Reading an antibody interface on a RelE/StbE toxin

The surface this antibody covers is made of a loop, neighbouring strands and a helix near the target's C-terminus. The target is an addiction module toxin of the RelE/StbE family from Dethiosulfovibrionaceae, and the binder is an Fv, a pair of heavy and light variable domains. All structures here are predicted, and every effect on binding comes from a computed score of the interface rather than from an experiment.

Target sequence: MDWTIEWSERSLKDLQSLEKQVRNRVYSYLDVISKLPNPRLRGRSLTGNLDEYWRYRIGDYRVICDIQDNRLIVLILQVGHRRDIYKRRSLMR

Starting design: VH: QVQLKESGPGLVAPSQSLSITCTVSGFSLTSYNINWVRQPPEKGLEWLGMIIFFGRTKYNSALKSRLSITKDNSKSQVFLKMNSLQTDDTARYYCAMSDDDISADYWGQGTLVTVSA VL: NIMMTQSPSSLAVSAGEKVTMSCKSSQSLFSPNSGKIALAWYQQKPGQSPKLLIYWVSTRASGVPDRFTGSGSGTDFTLTINSVQTEDLAVYYCHQDYKGETFGGGTKLEIK

The two are predicted to dock like this:
């Protein structure tokens, strides 16, 4: 059973702004995710009020998504670089 | 240096709309959430809603019909709009930064909004 | 909606004393997805904005002195200040962010 990767308008713009080699890594990672029986076997949820959303880490980038079980869809909401965080929280997640 | 500063109208007449701007520096609005919290004079804290770093919003269900939160990432600004103000909407309005793990830990100084005829 | 009930509403102690205050939620704050309990404590000193003290029940925020400890399980949570200092004069709020976000009514701490 395969999951369908869909992209929001915002995430398509994010994807198009990546260097080709980074974009290819994101595609390769999400191809693996799409073939898992449960896309939650990788990554982790956001916490608290946001725990309905899922996060994958791909090198220095993070991919935020909305996993829609009833449609077998992983909707990509944002792709972004992790390094715009100043050191205040020491977050590695 | 993380900073948040609220800018609002001060005094608003009943039935009018409130607009408050949160201007942030030291972080990107594409990486952190902004929460809106209010505090009536000599009373407790009430969460109003948030705009999540990837652009979706969440609202306090009791106030949702009157609230709109938007942002401009390039200007580092977040906007709160609240319609149909009444005198019990008089409060200090705060914006506060959170992420996908840690509760809101950087707060603005707040701006006082008084709703009076 | 998850209700948050704090007790006592106020208390006064001498500097150096141990203080405990209670927070109860109307339902569990445990997220199966994240594995975290979405309970935090805030300190608000007179005329100041709230300051995060504790998140995930017991994790101290950066720069918070170790005299502040959080504990609890289920729906019952406690903030403890082991040796109260004069600068701890504040209202303390518990907070949940599991379903929506809700603050408790606050506990006002005064120093005799």
């Amino acid at each position: 059973m395969d999951w369908t990767i869909e992209w929001s308008e915002r995430s398509l713009k994010d994807l198009q702004s990546l260097e080709k080699q980074v974009r290819n890594r994101v595609y390769s990672y999400l191809d693996v995710i799409s073939k898992l029986p449960n896309p939650r076997l990788r990554g982790r949820s956001l916490t608290g009020n946001l725990d309905e959303y899922w996060r994958y880490r791909i090198g220095d980038y993070r991919v935020i998504c909305d996993i829609q079980d009833n449609r077998l869809i992983v909707l990509i909401l944002q792709v972004g670089h992790r390094r715009d965080i100043y050191k205040r929280r020491s977050l590695m997640r | 240096q993380v900073q948040l500063k609220e800018s609002g109208p001060g005094l608003v007449a009943p039935s009018q709309s409130l607009s408050i701007t949160c201007t942030v520096s030291g972080f990107s609005l594409t990486s952190y959430n902004i929460n809106w919290v209010r505090q009536p004079p000599e009373k407790g804290l009430e969460w109003l809603g948030m705009i999540i770093f990837f652009g979706r919003t969440k609202y306090n269900s009791a106030l949702k019909s009157r609230l709109s939160i938007t942002k401009d990432n390039s200007k580092s600004q977040v906007f709160l709009k609240m319609n149909s103000l009444q005198t019990d909407d008089t409060a200090r309005y705060y914006c506060a930064m959170s992420d996908d793990d840690i509760s809101a830990d950087y707060w603005g100084q707040g701006t006082l909004v008084t709703v009076s005829a | 909606n998850i209700m948050m009930t704090q007790s006592p509403s106020s208390l006064a102690v001498s500097a150096g004393e141990k203080v405990t205050m209670s927070c109860k939620s109307s339902q569990s704050l445990f997220s199966p997805n994240s594995g975290k309990i979405a309970l935090a404590w805030y300190q608000q000193k007179p005329g100041q904005s709230p300051k995060l003290l504790i998140y995930w029940v017991s994790t101290r925020a950066s720069g918070v002195p170790d005299r502040f400890t959080g504990s609890g399980s289920g729906t019952d949570f406690t903030l403890t200040i082991n040796s109260v200092q004069t600068e701890d004069l504040a209202v303390y709020y518990c907070h949940q962010d599991y379903k929506g976000e809700t603050f408790g009514g606050g506990t006002k701490l005064e120093i005799k």

Residues are numbered sequentially along each chain, not by an antibody scheme. Each variant is made from, and compared with, the best design so far, called the template.

Q: What follows from heavy D99T and D101N, which remove negative charges from CDR-H3?

A: The variant is superior by the score and becomes the template. Heavy Asp99 forms a salt bridge with target Arg89, while heavy Asp101 pairs with target Arg44 and Arg55 and hydrogen-bonds through its backbone to target Thr47. Their replacements only graze target Ile85 and Thr47, respectively, and heavy Met97 leaves target Arg88. These losses do not explain the gain.

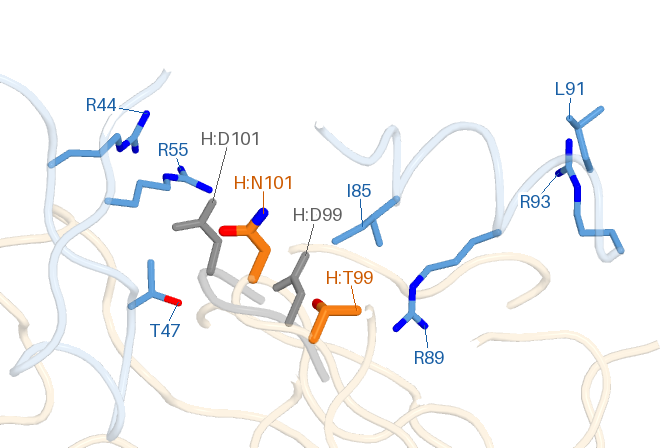
Heavy D99T and D101N, with old side chains gray, new ones orange, and target residues including Arg44, Thr47, Arg55 and Arg89 blue. Throughout, dashed lines are the polar contacts of just the one model drawn; the discussion ignores those that don't recur across predictions.

Q: How do heavy G26M in CDR-H1 and R56L in CDR-H2 fare?

A: By the score, the pair is far inferior. Heavy Gly26 has no lasting contact, but heavy Arg56 lies against target Tyr53 and Leu77 and pairs with target Asp66. The variant cannot be placed reliably. Leucine's inability to form that salt bridge is a plausible cause, although neither change is isolated.

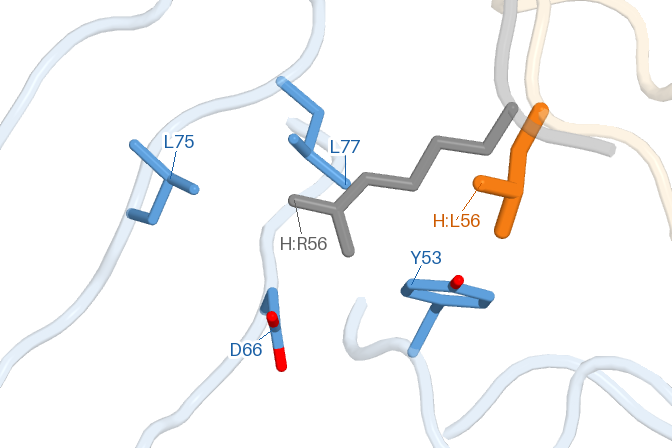
Heavy R56L beside target Tyr53, Asp66, Leu75 and Leu77.

Q: What about heavy F54L with R56D, both in CDR-H2?

A: This variant is far inferior, with no dependable binding geometry. In the template, heavy Phe54 rests on target Tyr53, Ile64, Leu77 and Gln78 in the strands. Leucine offers less surface, and aspartate would put a negative charge near target Asp66. Either could do harm.

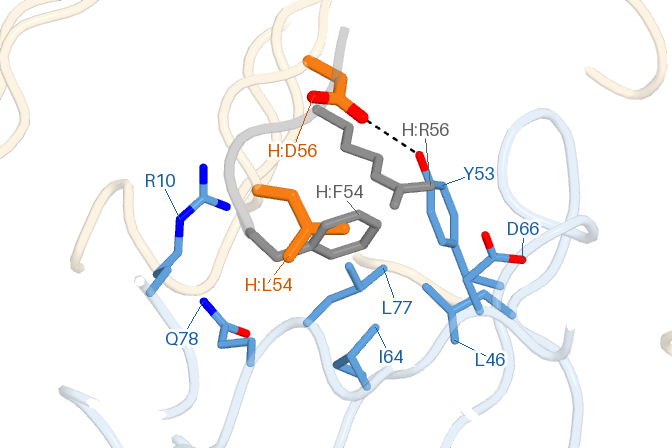
Heavy F54L and R56D with target Tyr53, Ile64, Asp66 and Leu77.

Q: What do heavy Y32F and N33D do in CDR-H1?

A: They leave the design far inferior by the score. Heavy Tyr32 leans on target Ile85, and heavy Asn33 brushes target Leu50. The new contacts are uncertain, so a lost hydroxyl and a charge beside a hydrophobic residue are only candidate explanations.

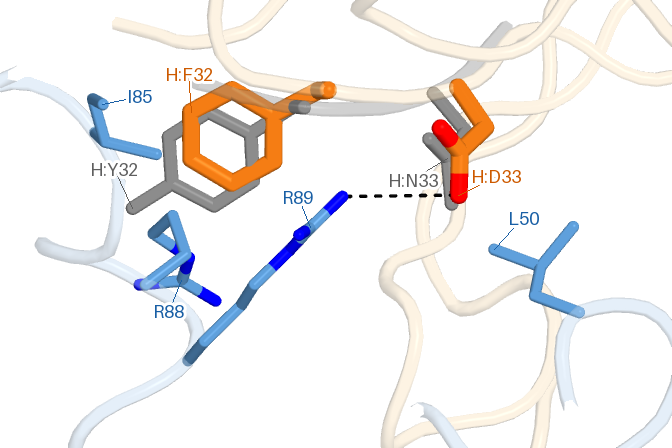
Heavy Y32F and N33D near target Leu50, Ile85, Arg88 and Arg89.

Q: How does heavy I52K in CDR-H2 combine with light D97A in CDR-L3?

A: The combination is far inferior, and its placement is unresolved. Heavy Ile52 sits against target Leu50, where a charged lysine may be costly to bury. Light Asp97 makes a backbone-to-backbone hydrogen bond with target Asn49, which alanine could in principle keep, so lysine is the likelier suspect.

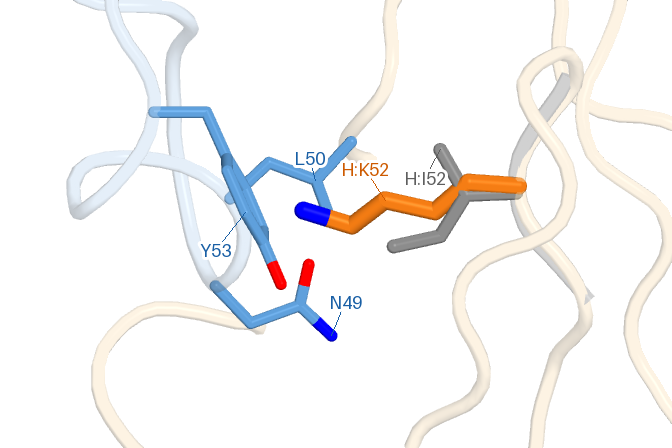
Heavy I52K, overlaid on the template's pose, with target Asn49, Leu50 and Tyr53.

Q: Suppose CDR-H2 takes heavy I52L and F54K?

A: The score rates this far inferior to the template. No trustworthy arrangement emerges. Leucine keeps a hydrophobic group for target Leu50, though with different branching, whereas lysine replaces the ring covering the target strands with a flexible, charged chain. The latter seems more disruptive, but the effects cannot be separated.

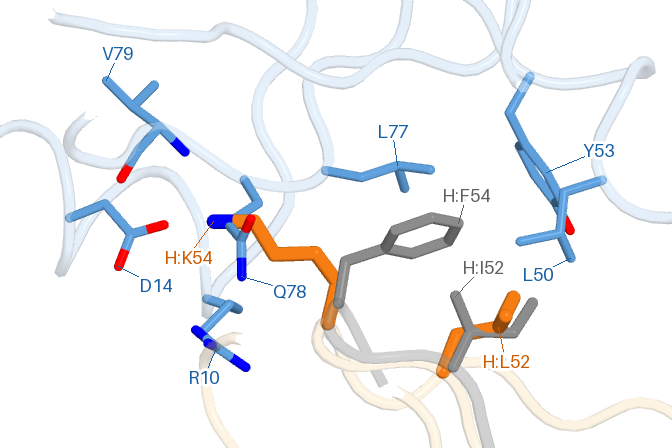
Heavy I52L and F54K, overlaid on the template's pose, with target Leu50, Tyr53, Leu77 and Gln78.

Q: Where do heavy G26A in CDR-H1 and F54Y in CDR-H2 leave the design?

A: It is far inferior by the score, with no settled position on the target. Tyrosine adds just a hydroxyl, which may fit poorly near target Ile64 and Leu77. Heavy Gly26 could also matter without touching the target, since glycine permits backbone shapes that alanine disfavors.

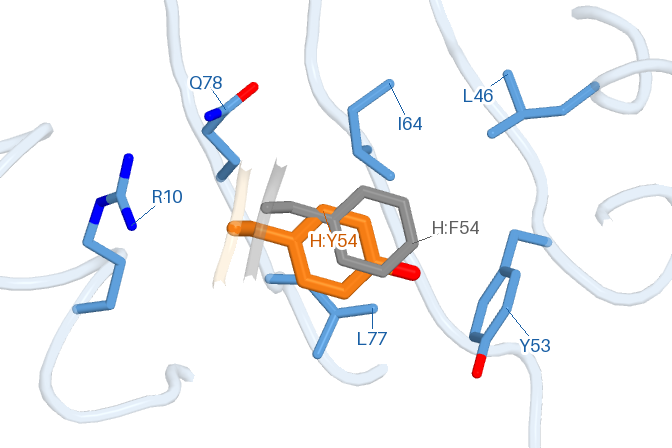
Heavy F54Y, overlaid on the template's pose, with target Tyr53, Ile64, Leu77 and Gln78.

Q: What is the effect of heavy D105E in CDR-H3?

A: The score is about level, so the template stays. Aspartate forms a salt bridge with target Arg89, while the longer glutamate finds no regular partner. That bridge apparently contributes little.

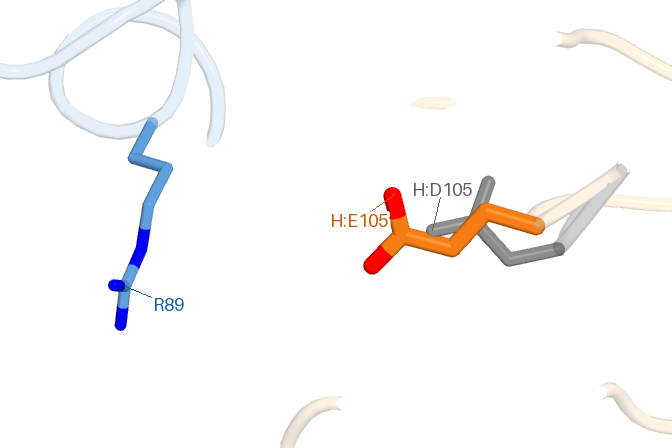
Heavy D105E with target Arg89.

Q: How does light Y98N in CDR-L3 compare?

A: It roughly ties with the template and is not kept. Tyrosine only skims target Gly48, Asn49 and Asp51, and asparagine still skims the first two, suggesting that the ring is dispensable. Heavy Tyr32 and Tyr106 settle against target Leu91 without a net benefit.

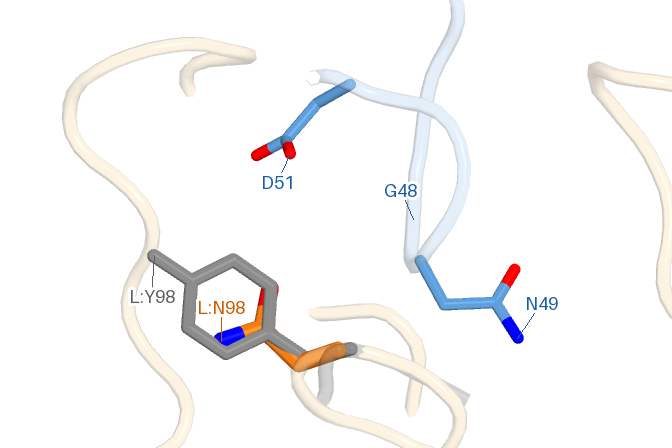
Light Y98N beside target Gly48, Asn49 and Asp51.

Q: And heavy S31A in CDR-H1?

A: By the score, little changes, and the template stands. Neither side chain touches the target consistently, which fits an expendable hydroxyl. Elsewhere, heavy Tyr32 meets target Tyr86 and the backbone of light Gly100 bonds to target Asn49, to no evident advantage.

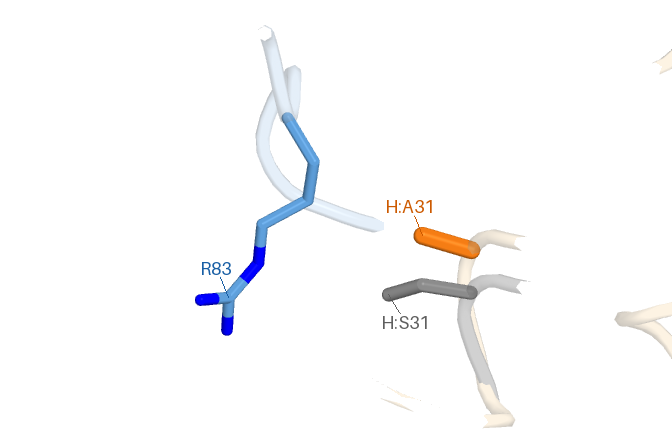
Heavy S31A with target Arg83.

Q: What comes of heavy I52V in CDR-H2 with T99A in CDR-H3?

A: The result is comparable to the template, and neither change is adopted. Valine preserves isoleucine's contact with target Leu50, so a smaller branched hydrophobe seems adequate. Alanine gives up only a glancing touch on target Ile85, while heavy Tyr106 gains contact with target Leu91.

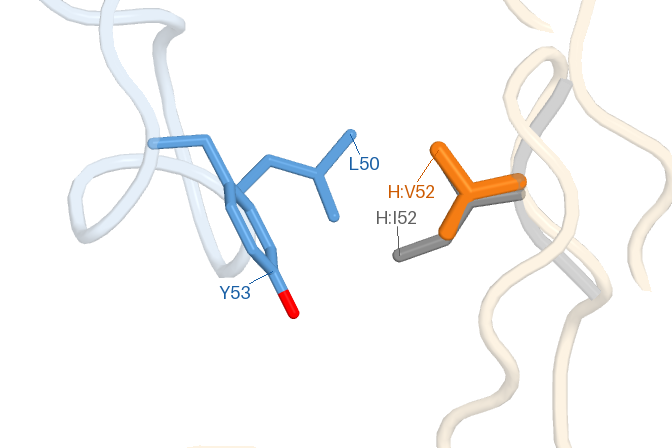
Heavy I52V beside target Leu50 and Tyr53.

Q: How does CDR-H3 respond to heavy T99I and D100L?

A: The variant is far inferior by the score, and its contacts cannot be read reliably. Heavy Thr99 hardly reaches the target, but heavy Asp100 touches target Leu46, bonds through its backbone to target Thr47 and pairs with target Arg55. Losing this charge may be the main cost, though the bulkier isoleucine could contribute.

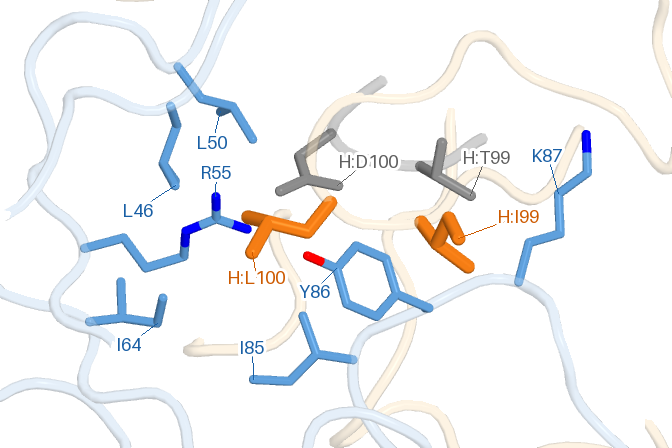
Heavy T99I and D100L with target Leu46, Arg55 and Ile85.

Q: What does light D97V do on its own in CDR-L3?

A: It is superior by the score and enters the template. Valine keeps the backbone hydrogen bond to target Asn49 and also nestles against that residue. The bond needs no acidic side chain, and the added packing probably accounts for the gain.

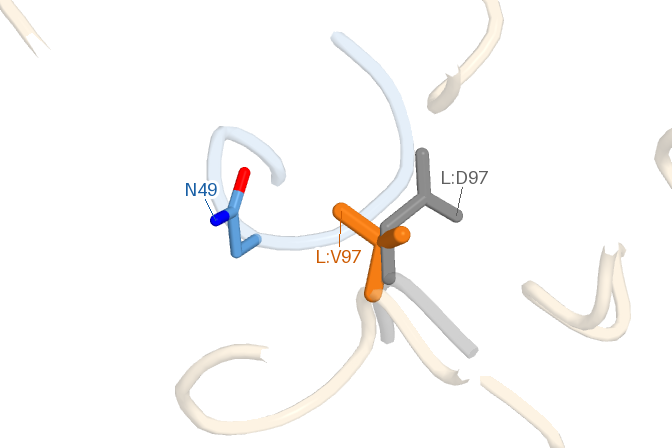
Light D97V beside target Asn49.

Q: What happens with heavy S98D in CDR-H3?

A: This one is inferior by the score and is dropped. Neither serine nor aspartate holds a target contact, but nearby heavy Asp100 loses its salt bridge to target Arg55 and gains no substitute. The extra charge may act indirectly by disturbing the loop.

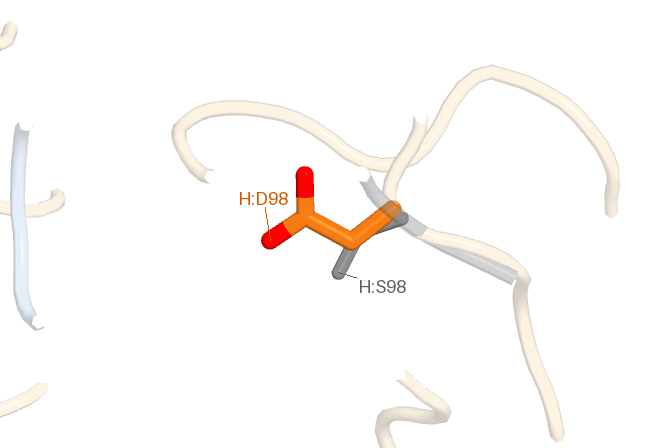
Heavy S98D, with no target residue close enough to draw.

Q: How do heavy N33S in CDR-H1 and light K36R in CDR-L1 perform?

A: Together they are superior by the score, and both join the template. Heavy Ser33 grazes target Leu50 as asparagine does, and light position 36 still has no stable contact. Elsewhere, heavy Asp100 switches its salt bridge from target Arg55 to Arg88, heavy Asn101 meets target Leu50, and heavy Arg56 gains packing against target Asp66. The benefit may lie in this rearrangement, and neither change can be credited alone.

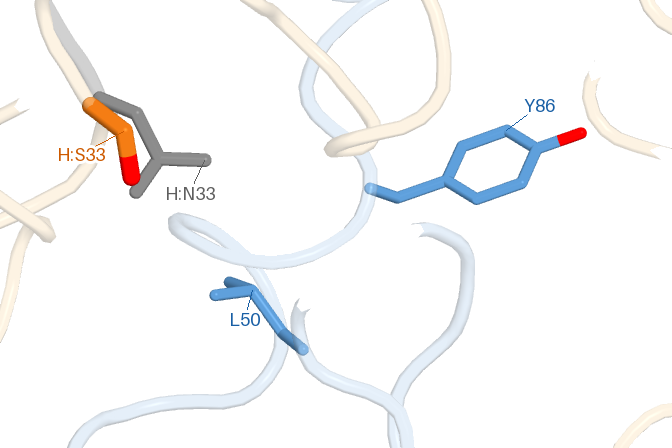
Heavy N33S with target Leu50 and Tyr86.

Q: What results from pairing heavy F54Y and R56L in CDR-H2?

A: The design is far inferior to the template. Tyrosine retains target Leu77 and Gln78 but loses target Tyr53 and Ile64. Leucine touches only target Tyr53, giving up target Leu77 and the salt bridge to target Asp66. Reduced coverage of the strands likely explains the fall, with each change's share unknown.

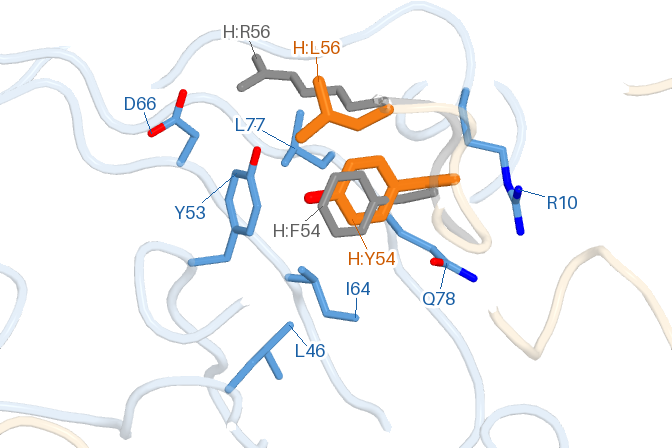
Heavy F54Y and R56L with target Tyr53, Ile64, Asp66, Leu77 and Gln78.

Q: How does heavy F53D in CDR-H2 turn out?

A: By the score it is far inferior. Phenylalanine presses on target Leu46, Ile64 and Gln78, whereas aspartate merely brushes target Arg10 and Gln78. Heavy Thr30 also loses its backbone bond to target Gln78, and heavy Val2 leaves target Leu91, although light Glu101 gains contact with target Asn49. A small charged group appears ill suited to this largely hydrophobic patch.

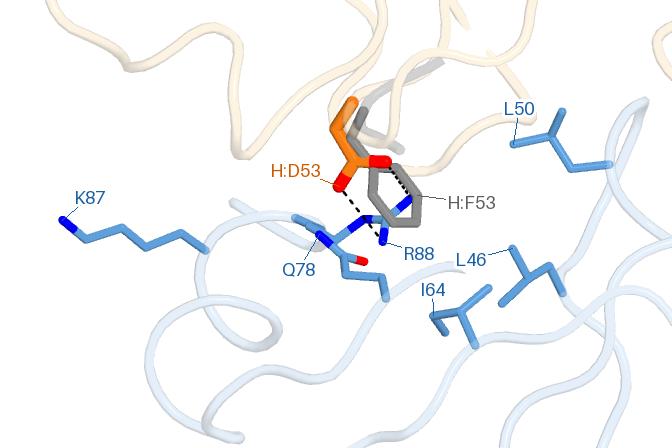
Heavy F53D with target Leu46, Leu50, Ile64 and Gln78.

Q: What about heavy F53I at the same position?

A: Isoleucine is also far inferior, so the template stays. It touches target Gln78 and Tyr86 but misses target Leu46 and Ile64. Heavy Ser31 and Tyr32 gain contacts around target Tyr86, while heavy Phe54 leaves target Gln78 and light Ser31 and Asn33 lose hydrogen bonds to target Asp51. Hydrophobicity alone seems insufficient here, and the ring's reach and flat shape probably matter.

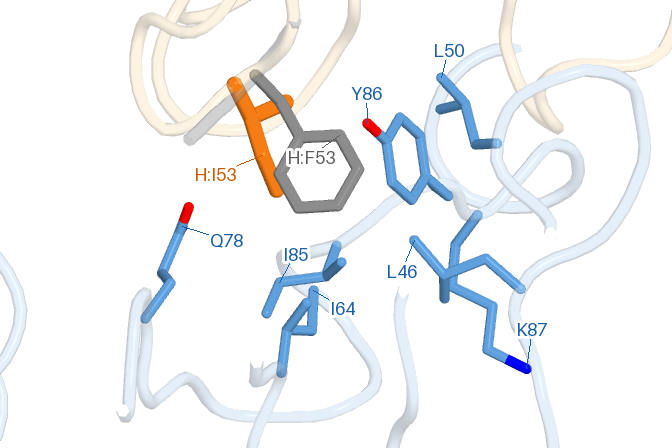
Heavy F53I with target Leu46, Ile64, Gln78 and Tyr86.

The best design overall carries heavy N33S, D99T and D101N with light K36R and D97V. It is far superior to the start by the score, and its interface is predicted with confidence.

Final design: VH: QVQLKESGPGLVAPSQSLSITCTVSGFSLTSYSINWVRQPPEKGLEWLGMIIFFGRTKYNSALKSRLSITKDNSKSQVFLKMNSLQTDDTARYYCAMSTDNISADYWGQGTLVTVSA VL: NIMMTQSPSSLAVSAGEKVTMSCKSSQSLFSPNSGRIALAWYQQKPGQSPKLLIYWVSTRASGVPDRFTGSGSGTDFTLTINSVQTEDLAVYYCHQVYKGETFGGGTKLEIK

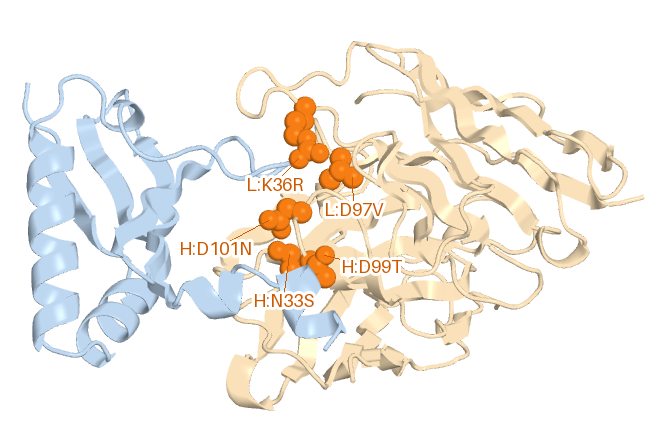
The whole final complex, with the target pale blue, the binder pale orange and side chains that differ from the start as orange spheres.

The predictions favor a binder anchored on the target strands by CDR-H2. That means phenylalanine at heavy 53 against target Leu46 and Ile64 and, on the evidence of paired changes, phenylalanine at heavy 54 against target Tyr53 and Leu77 and arginine at heavy 56 opposite target Asp66. Along the target loop, they favor isoleucine or valine at heavy 52 on target Leu50, and valine at light 97 on target Asn49. In CDR-H3, the preferred combination has neutral residues at heavy 99 and 101 around an aspartate at heavy 100 that can reach a target arginine.

They disfavor losing the ring at heavy 53 or adding an acid at heavy 98. Less certainly, because these changes come only in pairs, they argue against lysine at heavy 52 or 54, tyrosine or leucine at heavy 54, an acid at heavy 33, and replacing heavy Gly26, Arg56 or Asp100.